The target is NADH dehydrogenase, or possibly one domain of it, from unclassified Candidatus Gracilibacteria.

Target sequence: MQKIIKVCTGKRCSEKFSGYIIKRLEADKKFYHYDENIKIEPSACMGRCENGPNVNFDDEVIGQQNPIKSSEILRKKIEEWKKSN

Starting nanobody, numbered sequentially along the chain: QVQLVESGGGLVQAGGSLRLSCAASGRDVDDYQYGWFRQAPGKERDIVAAISSSGRSTYYADSVKGRFTISRDNAKNTVYLQMNSLKPEDTAVYYCNALRLYSDDQEPIISWGQGTQVTVSS

Predicted complex (target, then binder):
Amino acid sequence: MQKIIKVCTGKRCSEKFSGYIIKRLEADKKFYHYDENIKIEPSACMGRCENGPNVNFDDEVIGQQNPIKSSEILRKKIEEWKKSN
Amino acid sequence: QVQLVESGGGLVQAGGSLRLSCAASGRDVDDYQYGWFRQAPGKERDIVAAISSSGRSTYYADSVKGRFTISRDNAKNTVYLQMNSLKPEDTAVYYCNALRLYSDDQEPIISWGQGTQVTVSS
Repeated sequence: MQKIIKVCTGKRCSEKFSGYIIKRLEADKKFYHYDENIKIEPSACMGRCENGPNVNFDDEVIGQQNPIKSSEILRKKIEEWKKSN
Repeated sequence: QVQLVESGGGLVQAGGSLRLSCAASGRDVDDYQYGWFRQAPGKERDIVAAISSSGRSTYYADSVKGRFTISRDNAKNTVYLQMNSLKPEDTAVYYCNALRLYSDDQEPIISWGQGTQVTVSS
């Protein structure tokens, strides 16, 4: 089952470099050989833009993200998801 | 699309300073956010610093905070990376990147420069 990661691309989140978060996560999913299991999508504002950039890691929205923080979370999520399957 | 030309790289002694420049040309250059990335031999290309399209927001990797400063001059369509207190581990090819988002469901538009070598000797 494919996991959906949504990265807020609303104006405020984009101003804080959510586009670079998307780029980093696209590279990470290929690096971890999990490319077909994850879809990364831009998303409209998630309602907490002052605490952005916001990223929804399938079932968990986490704020104040940057490319490095999001990459570490994705690594941990991939480890968890591989164990659940 | 935008075209990016980096300059300002070179050889410098540890503790020294360099200023990198990234000249942007093309359509809608003011609408892009810009970043500096670097790639050391045998390593992945990693983000170093970024500046928003408005210039109001910046990001720095922890390894360069307090030493590097990103800035932009919209009148000249140029982005700068001031690098102070340089260390041998800063040795890398430095790349300028431009990124733009048009809408909620579009992939980012990304352009890369060709890179400029920075070598920090001890």

All structures and effects on binding described here are computer predictions, not laboratory measurements.

## Mutant 1: Ser52Asp

The binder's Ser52, in CDR2, hydrogen-bonds to target Glu15 and packs against Glu15 and Phe17. Would Ser52Asp change predicted binding relative to the starting design?

Essentially no, and the starting design remains the running best. One might expect repulsion from Glu15, but the mutant's position on the target is too uncertain to show how the aspartate is accommodated.

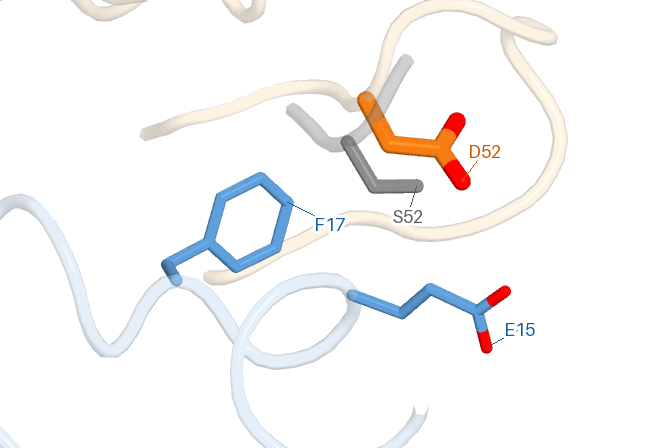
Ser52Asp beside target Glu15 and Phe17, with the old side chain gray, the new one orange and target residues blue. Each close-up shows one of several predicted models, with close polar atoms joined by dashes; the text follows the consensus of the predictions, so the two can differ.

## Mutant 2: Asn97Tyr

In CDR3, Asn97 lies against target Tyr20 and hydrogen-bonds to it through both backbone and side chain. Is Asn97Tyr expected to raise or lower affinity?

It is expected to lower it. No reliable bound structure emerges, but a bulky ring probably cannot reproduce the close polar fit of the small amide.

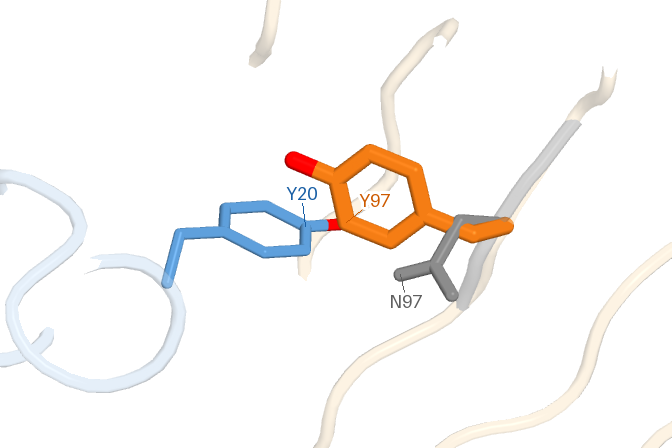
Asn97Tyr near target Tyr20, with the mutant laid onto the earlier design's pose.

## Mutant 3: Asn97Leu

Leucine is nearer in size to Asn97, which bonds to target Tyr20, but is nonpolar. Does Asn97Leu strengthen or weaken the modelled complex?

It weakens it, again with no dependable binding geometry. Both replacements remove the amide, suggesting that its hydrogen bonding matters and that hydrophobic contact is no substitute.

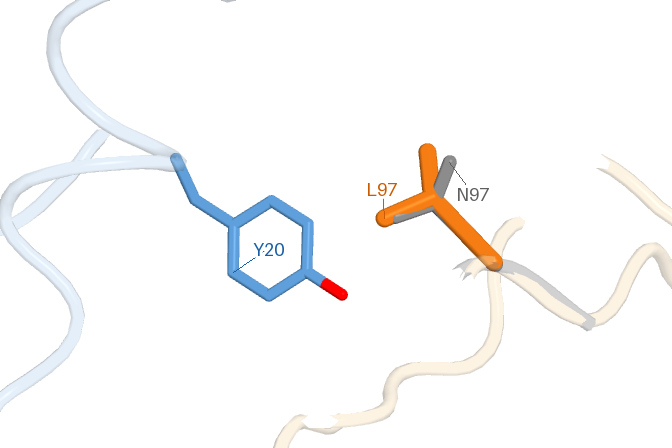
Asn97Leu near target Tyr20, with the mutant superimposed on the earlier design's pose.

## Mutant 4: Pro108Val

Pro108, in CDR3, rests on target Ile22. Would Pro108Val make the binder hold the target any differently?

Yes, more strongly in the prediction, and this mutant becomes the running best. Val108 touches both Ile22 and Lys23 on the target helix. Its branched side chain plausibly covers more nonpolar surface, outweighing the loss of Asn97's backbone bond to target Tyr20 and Asp104's contact with target Ala44.

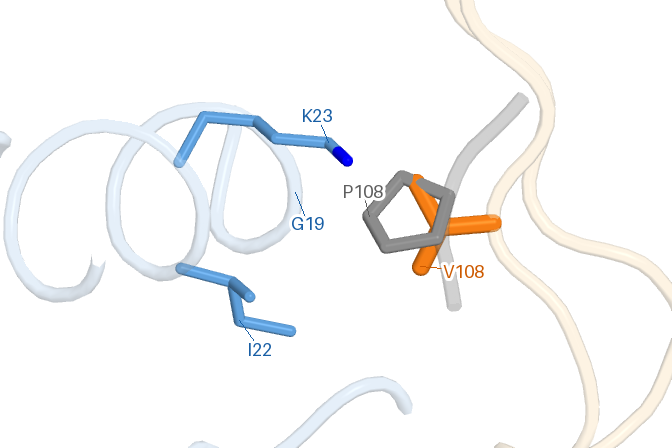
Pro108Val with target Gly19, Ile22 and Lys23.

## Mutant 5: Ser57Arg

Ser57, in CDR2, sits against target Glu15 and Phe17. Should Ser57Arg be expected to enhance or reduce affinity?

A reduction is expected. Arginine could in principle pair with Glu15, but the mutant has no well-defined placement on the target. The long, charged chain may fit poorly here, with target Lys16 also nearby.

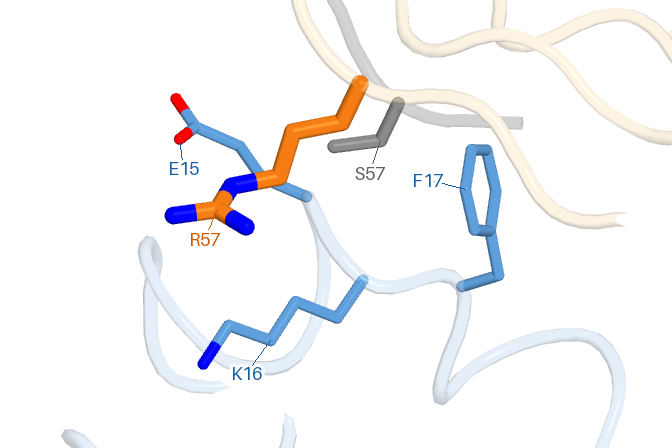
Ser57Arg with target Glu15, Lys16 and Phe17.

## Mutant 6: Leu99Phe

Leu99, in CDR3, packs against target Gly19 and Tyr20. Does Leu99Phe make the predicted complex stronger or weaker?

Much weaker, and the binding arrangement becomes uncertain. Glycine has no side chain, so leucine probably sits very near the target's helical backbone, where a rigid ring would lack room.

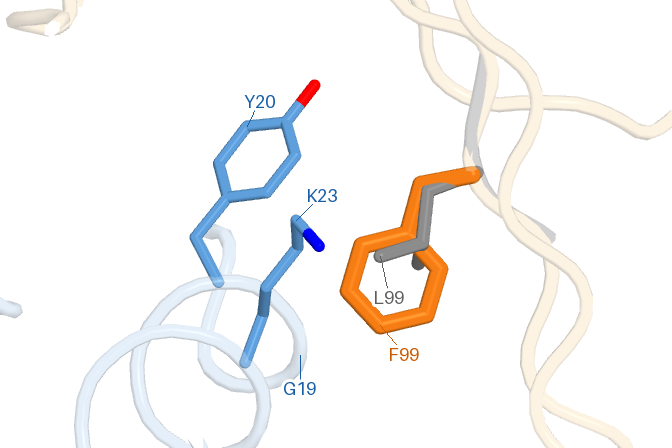
Leu99Phe with target Gly19, Tyr20 and Lys23.

## Mutant 7: Ile51Val

Ile51, in CDR2, only grazes target Phe17. Would Ile51Val bind any differently from the running best?

The prediction shows essentially no difference, so isoleucine stays. Valine brushes Phe17 just as lightly, and the missing carbon presumably contributed little to the interface.

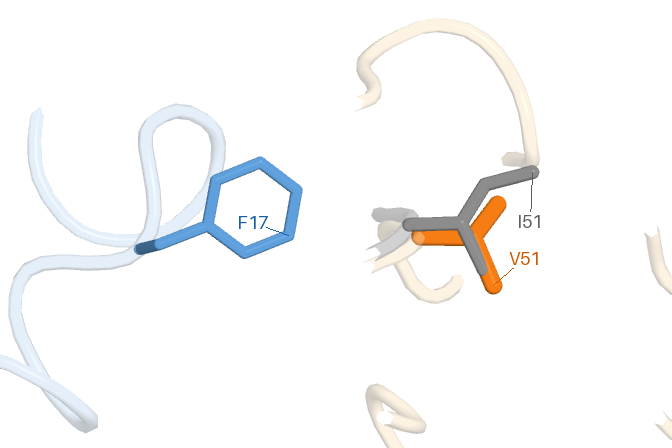
Ile51Val near target Phe17.

## Mutant 8: Ser57Ala

Ser57 contacts target Glu15 and Phe17, and alanine would remove just its hydroxyl. Is Ser57Ala expected to help or hurt affinity?

It is expected to hurt. Ala57 keeps the Phe17 contact but no longer reaches Glu15, and the binder's Ser52 and Ser54 both lose their hydrogen bonds to that glutamate. The serines seem to hold Glu15 as a group, and alanine offers nothing in return for disrupting them.

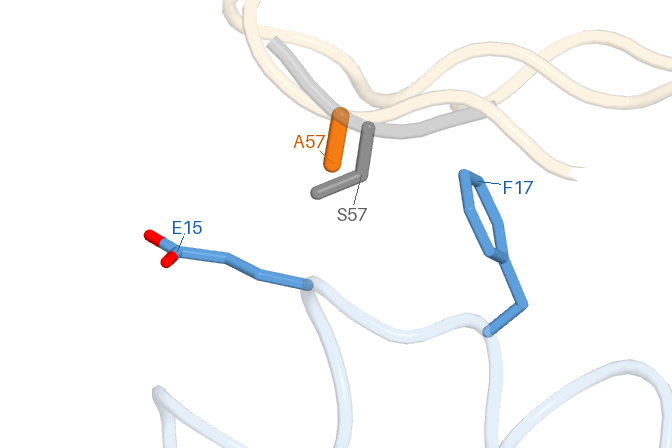
Ser57Ala with target Glu15 and Phe17.

## Mutant 9: Leu99Arg

Leu99 provides nonpolar contact with target Gly19 and Tyr20. Does the longer, more flexible side chain of Leu99Arg strengthen or weaken the modelled complex?

It weakens it greatly, leaving no trustworthy pose. Arginine likely brings too much length to a snug site, along with a charge that is costly to bury near target Lys23.

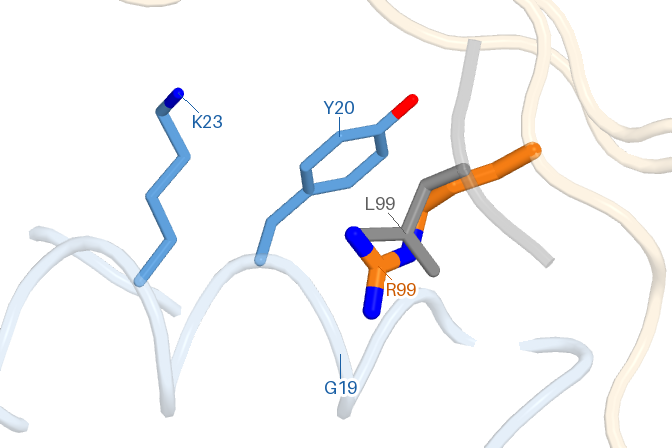
Leu99Arg with target Gly19, Tyr20 and Lys23.

## Mutant 10: Gly35Val

The backbone of Gly35, in CDR1, hydrogen-bonds to target Tyr20. Would Gly35Val alter how tightly the binder holds on?

Yes, predicted binding is far weaker. Without a credible bound structure the cause can only be inferred, but glycine probably leaves the space that lets Tyr20 reach the binder's backbone, and valine would fill it.

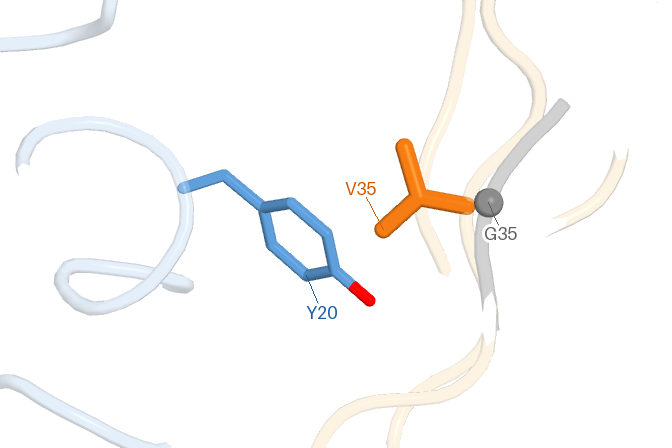
Gly35Val beside target Tyr20.

## Mutant 11: Leu99Tyr

At Leu99, which lies on target Gly19 and Tyr20, tyrosine would supply a ring and a hydroxyl. Is Leu99Tyr expected to increase or decrease affinity?

A large decrease is expected, and the pose is unresolved. Phenylalanine, arginine and tyrosine differ in polarity but are all bigger than leucine, which points to size as the shared problem.

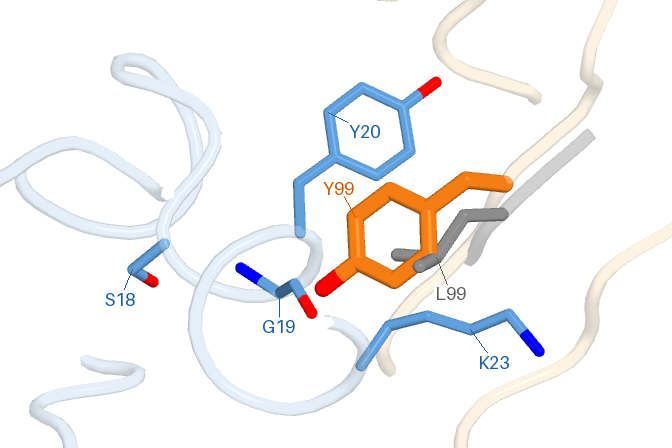
Leu99Tyr with target Ser18, Gly19, Tyr20 and Lys23.

## Mutant 12: Ser103Pro

Ser103, in CDR3, makes no consistent contact with the target. Does Ser103Pro strengthen or weaken the predicted complex?

It strengthens it, and joins Val108 in the running best. Proline has no lasting target contact either, so contacts do not explain the gain. Its ring restricts the backbone and may steady the loop in a shape suited to binding.

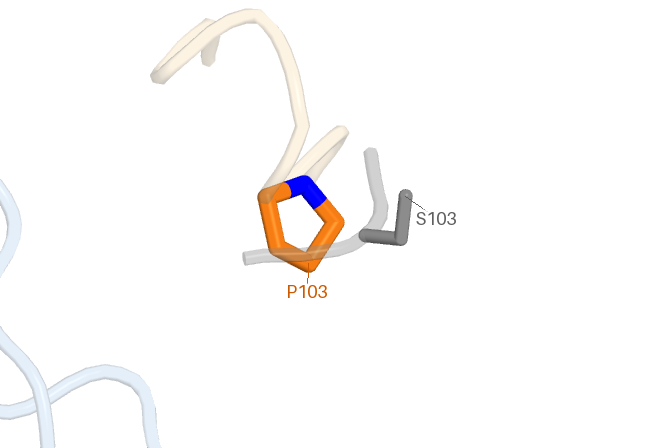
Ser103Pro, with the old binder laid onto the new pose and no target residue close enough to draw.

## Mutant 13: Val108Ala

In the running best, Val108 packs against target Ile22 and Lys23, and its backbone hydrogen-bonds to Lys23. Would Val108Ala bind any differently?

Yes, it is predicted to bind more weakly. Alanine only skims Lys23, and the binder's Leu101 loses a contact with target Ser14. This suggests that valine's earlier advantage comes from its nonpolar bulk, beyond simply removing proline.

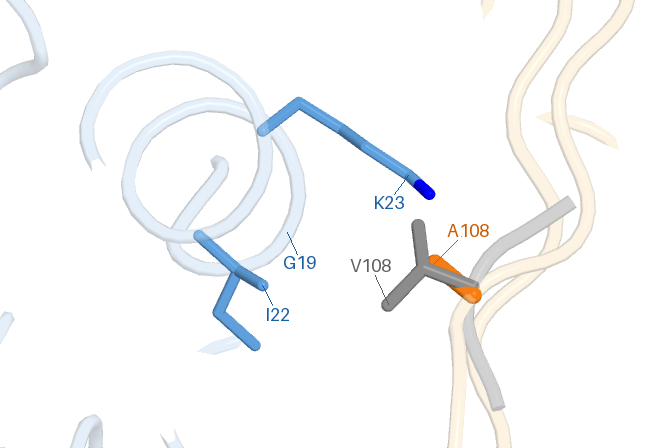
Val108Ala with target Gly19, Ile22 and Lys23.

## Mutant 14: Tyr59Phe

Tyr59, in CDR2, lies against target Phe17 and Asn66. Is Tyr59Phe expected to enhance or reduce affinity?

It is expected to enhance it, and the substitution is carried forward with Val108 and Pro103. Phe59 keeps both contacts and adds target Pro67 and Ile68. Shedding the hydroxyl probably lets the ring settle into this largely hydrophobic patch without burying a polar group.

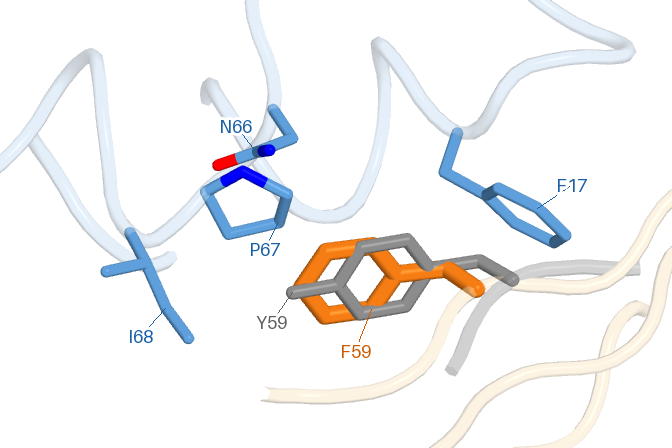
Tyr59Phe with target Phe17, Asn66, Pro67 and Ile68.

## Mutant 15: Gln106Gly

Gln106, in CDR3, rests against target Pro42. Does Gln106Gly tighten or loosen the modelled complex?

It does neither, so glutamine is kept. Glycine has only glancing contact with target Ile22 and Pro42. Elsewhere in the loop, Leu101 gains contact with target Gly19, and Pro103 touches target Thr9 and forms a backbone hydrogen bond to it. These gains may offset the lost side chain.

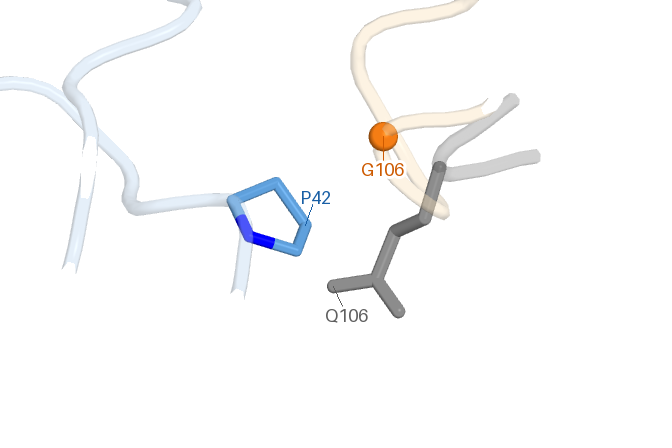
Gln106Gly near target Pro42.

## Mutant 16: Ser52Arg

Ser52 now hydrogen-bonds to target Glu15 and touches target Phe17. Would Ser52Arg leave binding any different from that of the running best?

Yes, weaker in the prediction. Arg52 forms a salt bridge with Glu15 and packs against it and Phe17, while the binder's Val108 and Ile110 gain contacts along the target helix. However, Ser54 and Ser57 both lose their hydrogen bonds to Glu15. One exposed salt bridge apparently does not repay displacing the small polar groups.

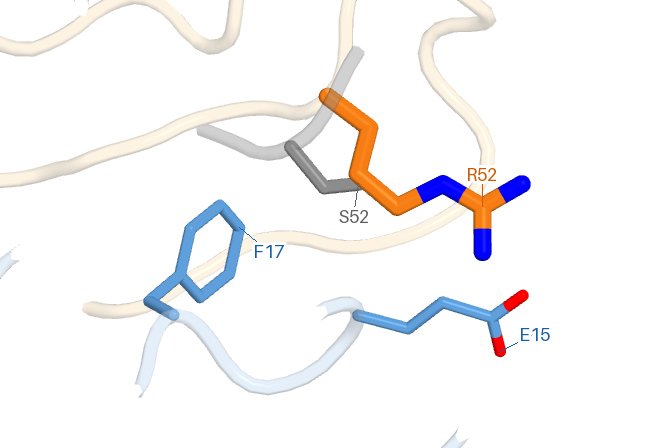
Ser52Arg with target Glu15 and Phe17.

## Mutant 17: Ser57Tyr

In the running best, Ser57 hydrogen-bonds to target Glu15 and lies against Glu15 and Phe17. Is Ser57Tyr expected to raise or lower affinity?

It is expected to do neither, and serine stays. Tyr57 spreads across target Glu15, Lys16 and Phe17, but the hydrogen bonds from positions 52, 54 and 57 to Glu15 all disappear. The broader packing may compensate in a way that alanine, and apparently arginine, cannot.

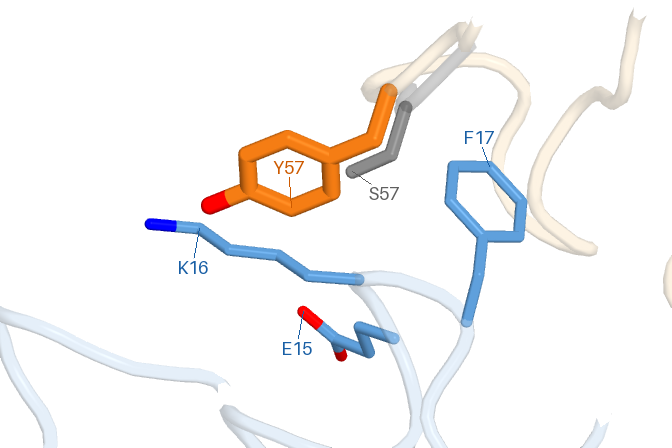
Ser57Tyr with target Glu15, Lys16 and Phe17.

## Mutant 18: Asp105Ser

Asp105, in CDR3, has no persistent contact with the target. Does Asp105Ser strengthen or weaken the predicted complex?

Neither, so it is not adopted. Serine also stays clear of the target, and the charge at this position seems to matter little.

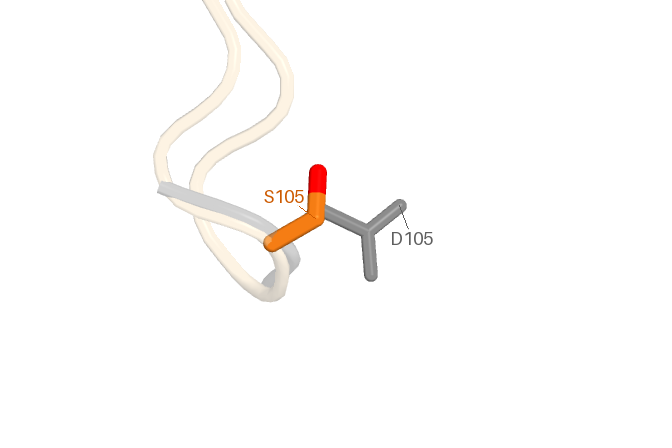
Asp105Ser, with no target residue near enough to be shown.

## What the target wants

The best design overall combines Pro108Val, Ser103Pro and Tyr59Phe. It is predicted to bind far better than the starting nanobody, with a confidently modelled interface.

Final sequence: QVQLVESGGGLVQAGGSLRLSCAASGRDVDDYQYGWFRQAPGKERDIVAAISSSGRSTFYADSVKGRFTISRDNAKNTVYLQMNSLKPEDTAVYYCNALRLYPDDQEVIISWGQGTQVTVSS

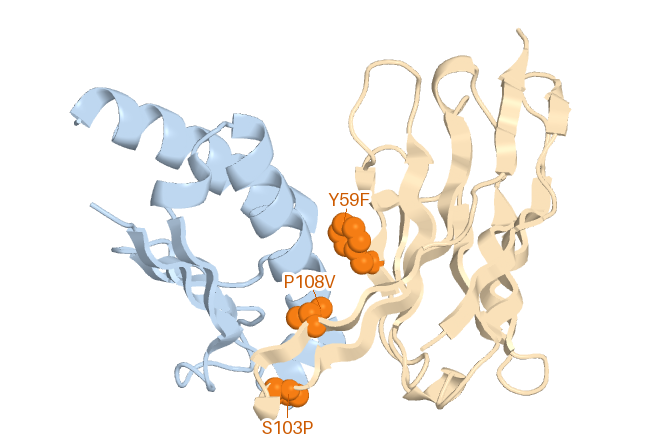
The whole final complex, with the target pale blue, the binder pale orange and side chains that differ from the start as orange spheres.

The predictions favor a close fit around target Tyr20, which the binder surrounds with Gly35, Phe37, Ile47, Ala50, Asn97 and Leu99. Position 35 is best left without a side chain, position 97 with its small amide, and position 99 with a compact aliphatic group. The largest predicted losses come from adding bulk at 35 or 99.

On either side, the predictions favor nonpolar contact: a phenylalanine ring at binder position 59 for target Phe17, Pro67 and Ile68, and a branched valine at 108 for target Ile22 and Lys23. A hydroxyl on the first or a smaller side chain at the second is less favorable.

Target Glu15 is well served by the binder's serines at 52, 54 and 57. Aspartate at 52 and tyrosine at 57 are tolerated without gain, while arginine at either position and alanine at 57 are disfavored, so opposite charge alone is a poor guide. Finally, the predictions favor proline at 103, possibly because it stiffens CDR3, and are indifferent to the substitutions tried at 51, 105 and 106.